The starting design was a nanobody of 122 residues, posed against the ribonuclease VapC from a Chloroflexota bacterium, with all three of its CDR loops reaching the target and CDR3 covering the most ground. VapC proteins are typically the toxin half of bacterial toxin-antitoxin pairs. Everything said here about structure and binding was inferred by computation; none of it was observed in an experiment.

Target, VapC: MPVFLDTNIILRHLLRDDEEKAYRCKDFLSQLEQAKIKARTSDIVIHEVVFVLERTYRQPKAEIRDLLLPIILFPGLILPGKRQYARAFDLYVGKNISFADASNAALMERLNITEVVSYDLHFDRIEGLKRIEP
Starting nanobody: QVQLQESGGGLVQAGGSLRLSCAASGNLANINFMGWYRQAPGKERELVAGINRDGDTNYADSVKGRFTISRDNAKNTVYLQMNSLKPEDTAVYYCAVLRRERGVFGYLRTYWGQGTQVTVSS

Structure prediction before any mutation:
Amino acid sequence: MPVFLDTNIILRHLLRDDEEKAYRCKDFLSQLEQAKIKARTSDIVIHEVVFVLERTYRQPKAEIRDLLLPIILFPGLILPGKRQYARAFDLYVGKNISFADASNAALMERLNITEVVSYDLHFDRIEGLKRIEP
Amino acid sequence: QVQLQESGGGLVQAGGSLRLSCAASGNLANINFMGWYRQAPGKERELVAGINRDGDTNYADSVKGRFTISRDNAKNTVYLQMNSLKPEDTAVYYCAVLRRERGVFGYLRTYWGQGTQVTVSS
Repeated sequence: MPVFLDTNIILRHLLRDDEEKAYRCKDFLSQLEQAKIKARTSDIVIHEVVFVLERTYRQPKAEIRDLLLPIILFPGLILPGKRQYARAFDLYVGKNISFADASNAALMERLNITEVVSYDLHFDRIEGLKRIEP
Repeated sequence: QVQLQESGGGLVQAGGSLRLSCAASGNLANINFMGWYRQAPGKERELVAGINRDGDTNYADSVKGRFTISRDNAKNTVYLQMNSLKPEDTAVYYCAVLRRERGVFGYLRTYWGQGTQVTVSS
């Protein structure tokens, strides 16, 4: 059975605020990159990492993509639908929308869903989507 | 390869003010976030205030409205103006910078100063 990869393992590596723990986190992530081990994670973990980097550490969206997307795509990291994050980050960086909206738009594209029921006008920025109100 | 020197700590009465300074030296390329952390006895370090290359700031909820972070790019120095100090602000304050490191496992390496004690008496 794979273990679950929590938010703090990713953040400890990315921030290296505790050098000893960061080294151990990097070693674990390296094993996922090499497919020597498998770990499961969730979309909630991914979104939490983005939130911390964006809001706490004020990182530009393109930097967040460059730091996190390679980790998401590690062969040993099990996350259903993870390949859609490349598109989600494209929207996040290119359309100045929230990561949540970008992730949902990427999901809609994969599922061939072209209409979204929402009061959020940011969806109007995304080509190929039609926003409707209830 | 980044060195940080804090100054400005000390003892102050509740309601008082202090201004902390942190001068950075060494290899300062690709520093995209500078900040102040604090650590009270028995607690983990926590981010108090930070500022990125573009001047965007972030503050812990406990210090919003009382603390102001600023930077002087010509002197590679970051400042923390601490007003309306409370006993719960008592801690060792650490300057930190995050430097973007490239590579297969890219990351934001944190460099720490040695810390300066701030003590707020009742």

Residues are numbered sequentially along each chain as shown, not by an antibody scheme. In the modelled complex, CDR1 and CDR2 lay over the target stretch from Thr56 to Gln59. Binder Phe33 packed on target Tyr57, Asn32 hydrogen-bonded Gln59, and the side chains of Asn52 and Asn58 hydrogen-bonded the backbone of Arg58 and Thr56. CDR3 ran along a second stretch, from His13 to Asp17. There Leu108 paired backbone to backbone with target Leu14 and packed on Gln59 and Leu67, Tyr107 packed on His13, Leu14 and Arg16, and the Thr110 side chain hydrogen-bonded the backbone of Leu15. Arg100 formed a salt bridge with target Glu63, and Phe105 sat among His13, Lys26, Leu29, Ser30 and Phe74. This was the first working design.

Variant 1 carried three CDR3 mutations, Leu98 to Tyr, Gly106 to Val and Thr110 to Asp. It was computed to be strongly unfavorable, and the working design was kept. Leu98 had packed on target Tyr57, Gly106 had made only slight contact, and Thr110 had held the Leu15 backbone beside target Asp17. The new side chains could not be placed reliably, so their contacts are unknown. Asp110 may have suffered from like charge near Asp17, but the three effects cannot be separated.

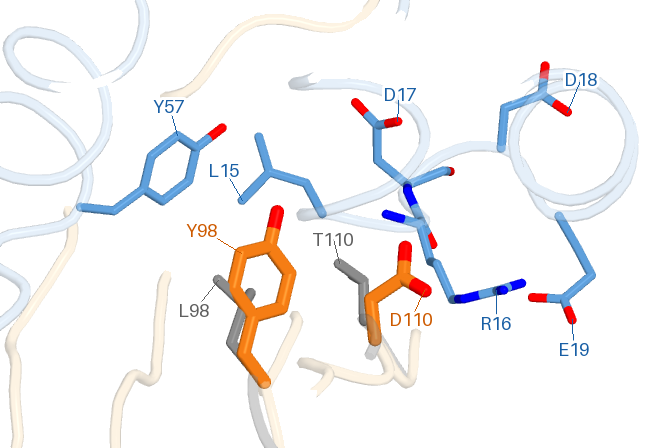
Leu98 to Tyr and Thr110 to Asp, laid onto the earlier pose near target Leu15, Asp17 and Tyr57; old side chains are gray, new ones orange and target residues blue. Here and below, any dashes link polar atoms that lie close in one sampled model; only those that persist from model to model count as bonds in the text.

Variant 2 combined Phe33 to Ser in CDR1 with Tyr107 to Thr in CDR3. It was expected to be a much weaker binder than the working design, which stayed in place. Phe33 had packed on target Tyr57, and Tyr107 on His13, Leu14 and Arg16. No trustworthy placement was obtained for the replacements. Both mutations swapped a large aromatic ring for a small polar group, which probably left less surface to bury, though the share of each is unknown.

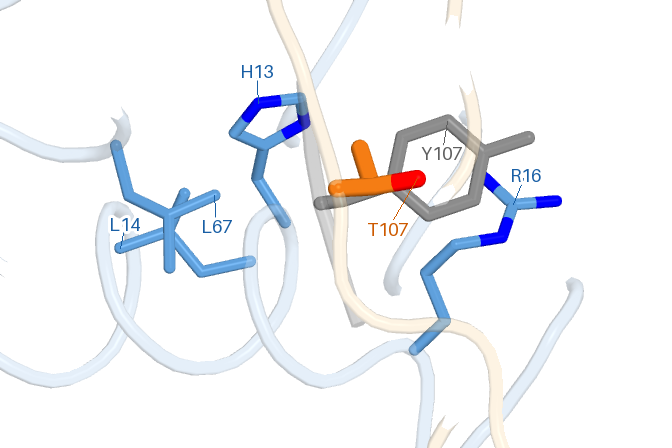
Tyr107 to Thr, with target His13, Leu14, Arg16 and Leu67.

Variant 3 put Phe at two CDR3 positions, Leu98 to Phe and Thr110 to Phe. The calculation disfavored it by a wide margin, and the working design did not change. Leu98 had rested on target Tyr57, while Thr110 had used its side chain to hydrogen-bond the Leu15 backbone. The modelled pose was again too uncertain to show what replaced these contacts. Phe has no side-chain hydrogen-bonding group, so the link from position 110 was presumably lost; whether Phe98 also did harm cannot be told.

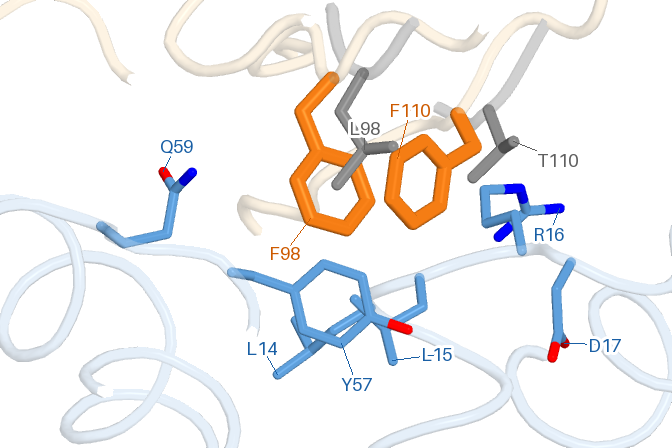
Leu98 to Phe and Thr110 to Phe, with target Leu15, Asp17 and Tyr57 among the residues drawn.

Variant 4 paired Phe33 to Tyr with Tyr107 to Arg. It was expected to reduce affinity greatly, so the working design was retained. Tyr33 kept the packing on target Tyr57 and added contacts with Arg58 and the Thr56 backbone. Arg107 still touched His13, Leu14 and Arg16, but now lay close to both Arg16 and Lys26. Repulsion between these positive charges is a likely reason for the loss, even though binder Glu101 gained a salt bridge with Arg16.

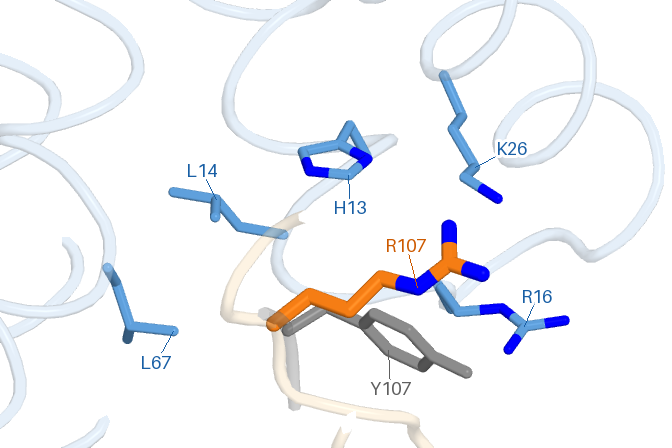
Tyr107 to Arg, with target His13, Leu14, Arg16, Lys26 and Leu67.

Variant 5 held Asp54 to Tyr in CDR2, with Phe105 to Trp and Gly106 to Pro in CDR3. It was computed to be favorable, and all three mutations passed into the working design. Trp105 kept most of the packing of Phe105, including that on target Phe74, and added packing and a hydrogen bond to Glu33. Pro106 packed on Leu67, where glycine had offered almost nothing. Position 54 had no steady contact before or after. The larger, hydrogen-bonding Trp side chain may account for part of the gain, but the mutations were not tested apart.

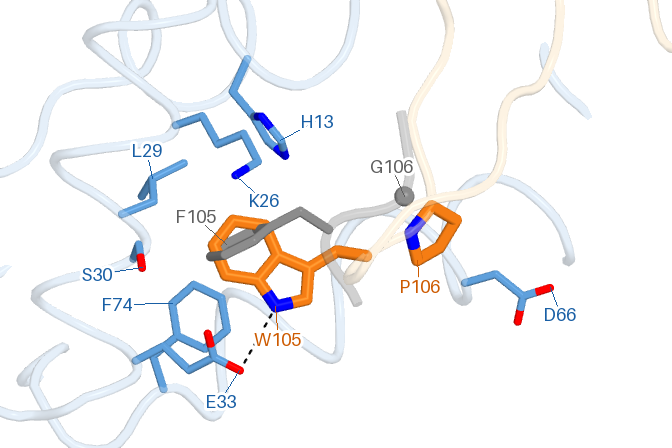
Phe105 to Trp and Gly106 to Pro, with target His13, Leu29, Glu33 and Phe74 among the residues drawn.

Variant 6 joined Asn58 to Tyr in CDR2 with Arg109 to Ser in CDR3. It was predicted to bind about as well as the working design, which was left as it was. Tyr58 packed on target Thr56, as Asn58 had. Arg109 had formed a salt bridge with target Glu19, and Ser109 made only faint contact with Leu15 and Arg16. Serine is too short to replace that salt bridge; a new contact between binder Leu47 and target Tyr57 may have offset the loss.

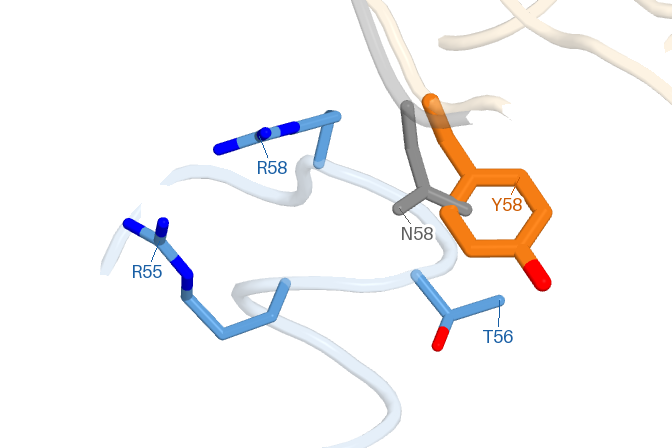
Asn58 to Tyr, with target Arg55, Thr56 and Arg58.

Variant 7 changed one CDR3 residue, Leu108 to Trp. It was expected to be a weaker binder, and leucine stayed. The contacts do not explain this result: Trp108 kept the backbone pairing with target Leu14 and the packing on Gln59 and Leu67, and even reached Leu15. New hydrogen bonds also appeared from Asn32 to Gln59 and from Tyr37 to Tyr57. A poor fit for so bulky a side chain is possible, but it is not visible in the contacts.

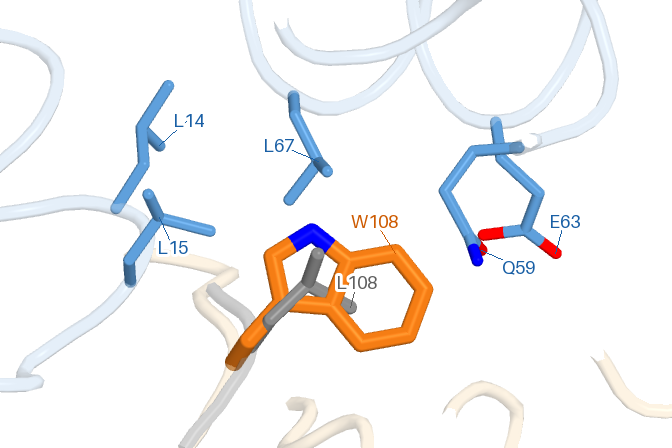
Leu108 to Trp, with target Leu14, Leu15, Gln59, Glu63 and Leu67.

Variant 8 tested the same position with a smaller side chain, Leu108 to Val. This mutation alone was computed to be highly unfavorable, and the working design kept its leucine. Val108 preserved the backbone pairing with target Leu14 and the packing on Leu67, but no longer touched Gln59. Nearby, Pro106 lost its packing on Leu67 and Thr110 its backbone pairing with Leu15. The shorter valine probably filled the site less well.

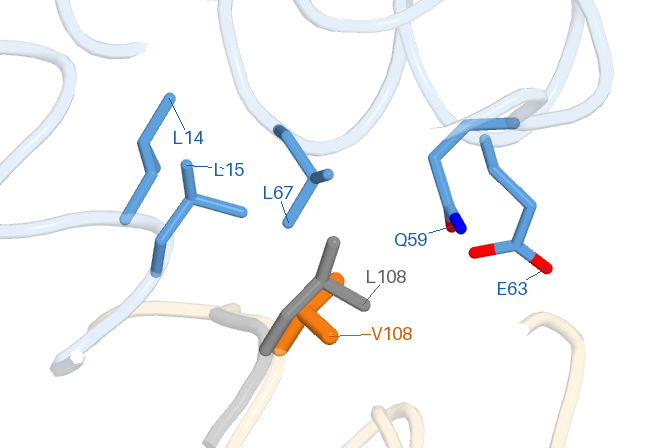
Leu108 to Val, with target Leu14, Leu15, Gln59, Glu63 and Leu67.

Variant 9 brought together Asn52 to Tyr, Arg100 to Lys and Thr110 to Trp. The calculation disfavored it heavily, and none of the three was adopted. Tyr52 still packed on target Arg58 but lost the hydrogen bond to its backbone. Lys100 kept the salt bridge with Glu63 and added one with Asp66. Trp110 packed on Asp17 and Tyr57, yet both hydrogen bonds between position 110 and Leu15 were gone. Those lost polar links are a plausible cause, although the mutations cannot be ranked.

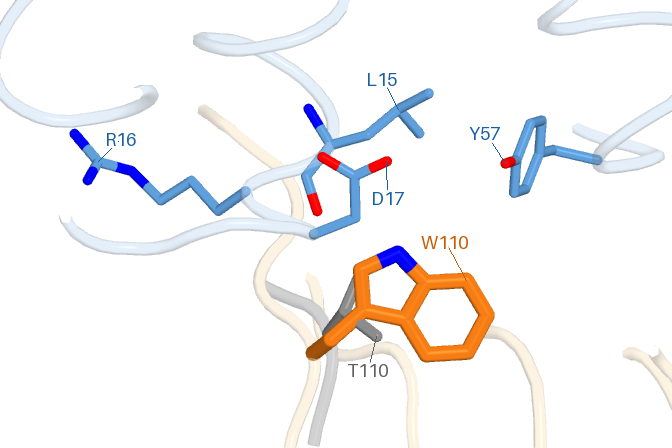
Thr110 to Trp, with target Leu15, Arg16, Asp17 and Tyr57.

Variant 10 contained Thr57 to Gln in CDR2, plus Arg100 to Asn and Leu108 to Asn in CDR3. It was expected to reduce affinity by a large amount, and the working design stood. Thr57 had hydrogen-bonded target Arg58 through its backbone, Arg100 had paired with Glu63, and Leu108 had packed on Gln59 and Leu67. The new contacts could not be modelled with confidence. Asparagine is neutral, so it could not have kept the salt bridge at position 100, but the blame may be shared.

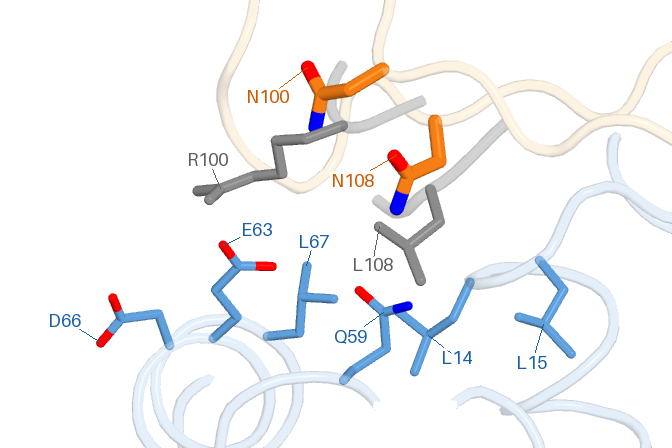
Arg100 to Asn and Leu108 to Asn, with target Leu14, Gln59, Glu63 and Leu67 among the residues drawn.

Variant 11 had Leu28 to Thr in CDR1 and Arg102 to Gly in CDR3. It was favored by the calculation, and both mutations entered the working design. Neither position touched the target steadily before or after, so direct contacts do not explain the gain. Elsewhere, binder Tyr37 gained a hydrogen bond to target Tyr57, and Arg100 a salt bridge with Asp66. Any benefit from the two mutations was therefore probably indirect.

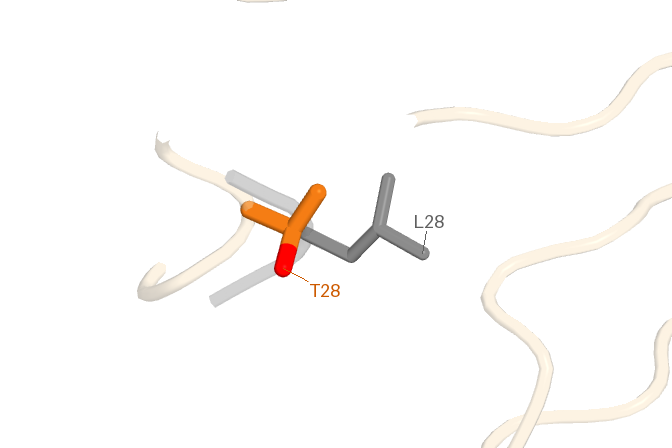
Leu28 to Thr, with no target residue close enough to be drawn.

Variant 12 made three CDR3 mutations, Leu98 to Phe, Leu108 to Ile and Arg109 to Asn. It was computed to be unfavorable, and the working design was unchanged. Phe98 still packed on target Tyr57, and Ile108 still paired with Leu14 and packed on Gln59 and Leu67. Asn109, however, barely met Arg16 and lost the salt bridge with Glu19. Binder Phe33 also moved its packing from Tyr57 to Arg58. The shorter, neutral Asn109 may have contributed, but no single mutation can be held responsible.

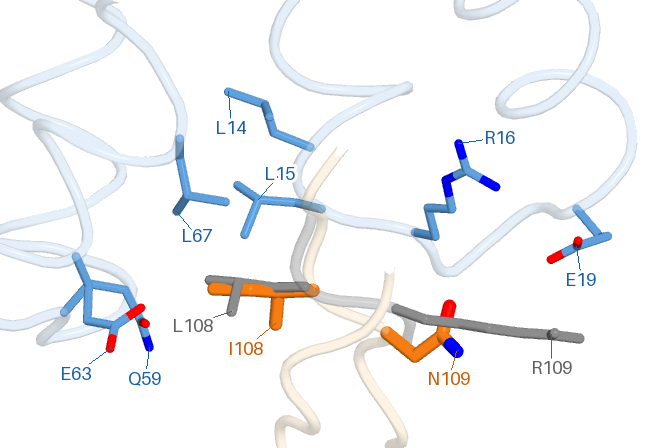
Leu108 to Ile and Arg109 to Asn, with target Leu14, Arg16, Glu19 and Leu67 among the residues drawn.

Variant 13 made a single mutation in CDR3, Arg109 to Gln. It was expected to enhance affinity, and Gln109 joined the working design. Arg109 had packed on target Arg16 and formed a salt bridge with Glu19. Gln109 kept the packing, replaced the salt bridge with a hydrogen bond to Glu19, and added a side-chain hydrogen bond to the Arg16 backbone. Glutamine probably suited the spot because it could still reach Glu19 without placing a positive charge beside Arg16.

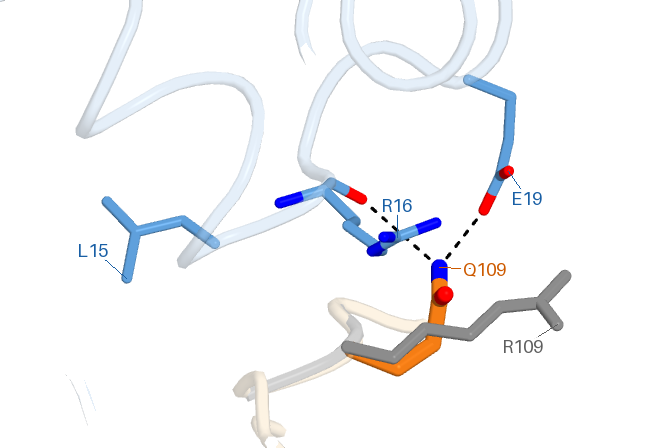
Arg109 to Gln, with target Leu15, Arg16 and Glu19.

Variant 14 combined Arg53 to Ser and Asp56 to Ser in CDR2 with Val104 to Pro in CDR3. The calculation found it essentially neutral, and the working design was not replaced. Positions 53 and 104 had no steady target contact in either version. Ser56 still packed on target Arg58, as Asp56 had, which suggests that a negative charge was not essential there. The hydrogen bond between binder Tyr37 and target Tyr57 disappeared, with no clear predicted cost.

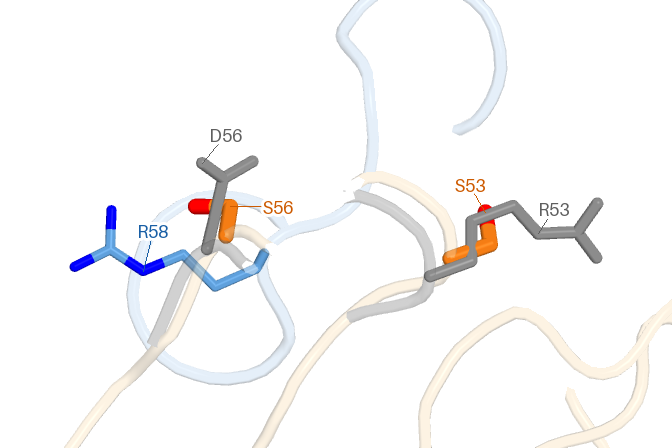
Arg53 to Ser and Asp56 to Ser, with target Arg58.

Variant 15 held Asn52 to His and Asn58 to Phe in CDR2, with Trp105 to Pro in CDR3. It was expected to be a far weaker binder, and the working design remained. His52 kept its hydrogen bond to the Arg58 backbone and packed more widely. Phe58 packed on Arg58 but lost the hydrogen bond to the Thr56 backbone. Pro105 still touched Phe74 and gained contacts with His13, Leu29 and Ile71, but gave up Glu33. Losing the large Trp ring may have mattered, though three mutations were mixed here.

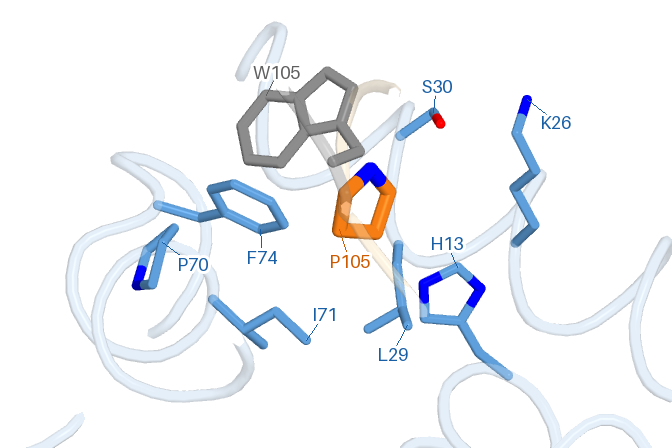
Trp105 to Pro, with target His13, Leu29, Ile71 and Phe74 among the residues drawn.

Variant 16 included Phe33 to Leu, Arg100 to Thr and Trp105 to Ser. It was computed to be very unfavorable, and the working design was kept. Leu33 still packed on target Tyr57. Thr100 barely reached Glu63, and Ser105 had no steady contact where Trp105 had packed on Glu33 and Phe74. The lost charge at 100 and the lost aromatic surface at 105 both offer plausible reasons, and the variant does not separate them.

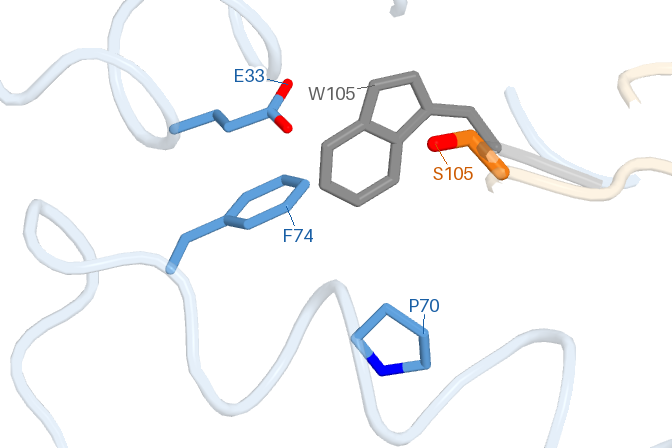
Trp105 to Ser, with target Glu33, Pro70 and Phe74.

The best design overall was therefore the one reached with variant 13. It differed from the start by Leu28 to Thr, Asp54 to Tyr, Arg102 to Gly, Phe105 to Trp, Gly106 to Pro and Arg109 to Gln, and was predicted to be a far stronger binder than the starting nanobody.

Final design: QVQLQESGGGLVQAGGSLRLSCAASGNTANINFMGWYRQAPGKERELVAGINRYGDTNYADSVKGRFTISRDNAKNTVYLQMNSLKPEDTAVYYCAVLRREGGVWPYLQTYWGQGTQVTVSS

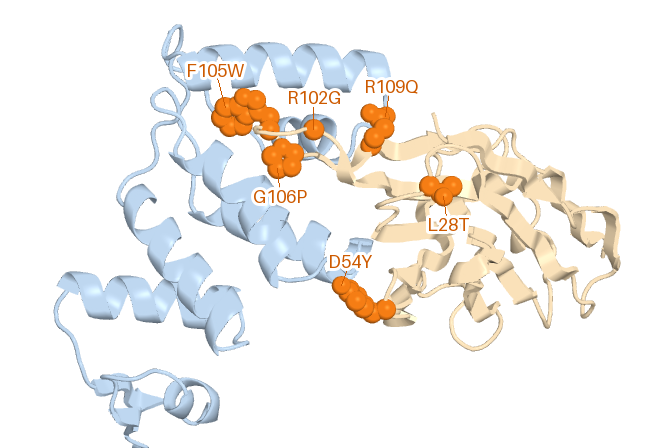
The whole final complex, with the target in pale blue, the binder in pale orange, and the side chains that differ from the start as orange spheres.

For this target, the predictions favored a CDR3 that pairs closely with the stretch from Leu14 to Asp17. Position 108 gave the clearest lesson: leucine was preferred, since Trp alone was worse and Val alone much worse. At 109, a neutral side chain long enough to reach Glu19 was favored, and Gln alone improved on Arg. Thr110, with its side-chain hydrogen bond to the Leu15 backbone, looked worth keeping; Asp, Phe and Trp all appeared in strongly disfavored variants, though never alone.

Other lessons are less certain because mutations were combined. Position 105 seemed to want a large aromatic side chain near Glu33 and Phe74, and position 100 an arginine facing Glu63; lysine kept that salt bridge, yet its variant still fared badly. Aromatic residues at 33 and 107 appeared useful against Tyr57 and against the Leu14 and Arg16 surface. Asn52 was best left in place beside Arg58, while positions 53, 56 and 104 tolerated change as a group. The predictions advise against adding positive charge near Arg16 and Lys26, shortening Leu108, or giving up the polar links to Leu15. They also show that extra contacts alone do not guarantee a better computed result.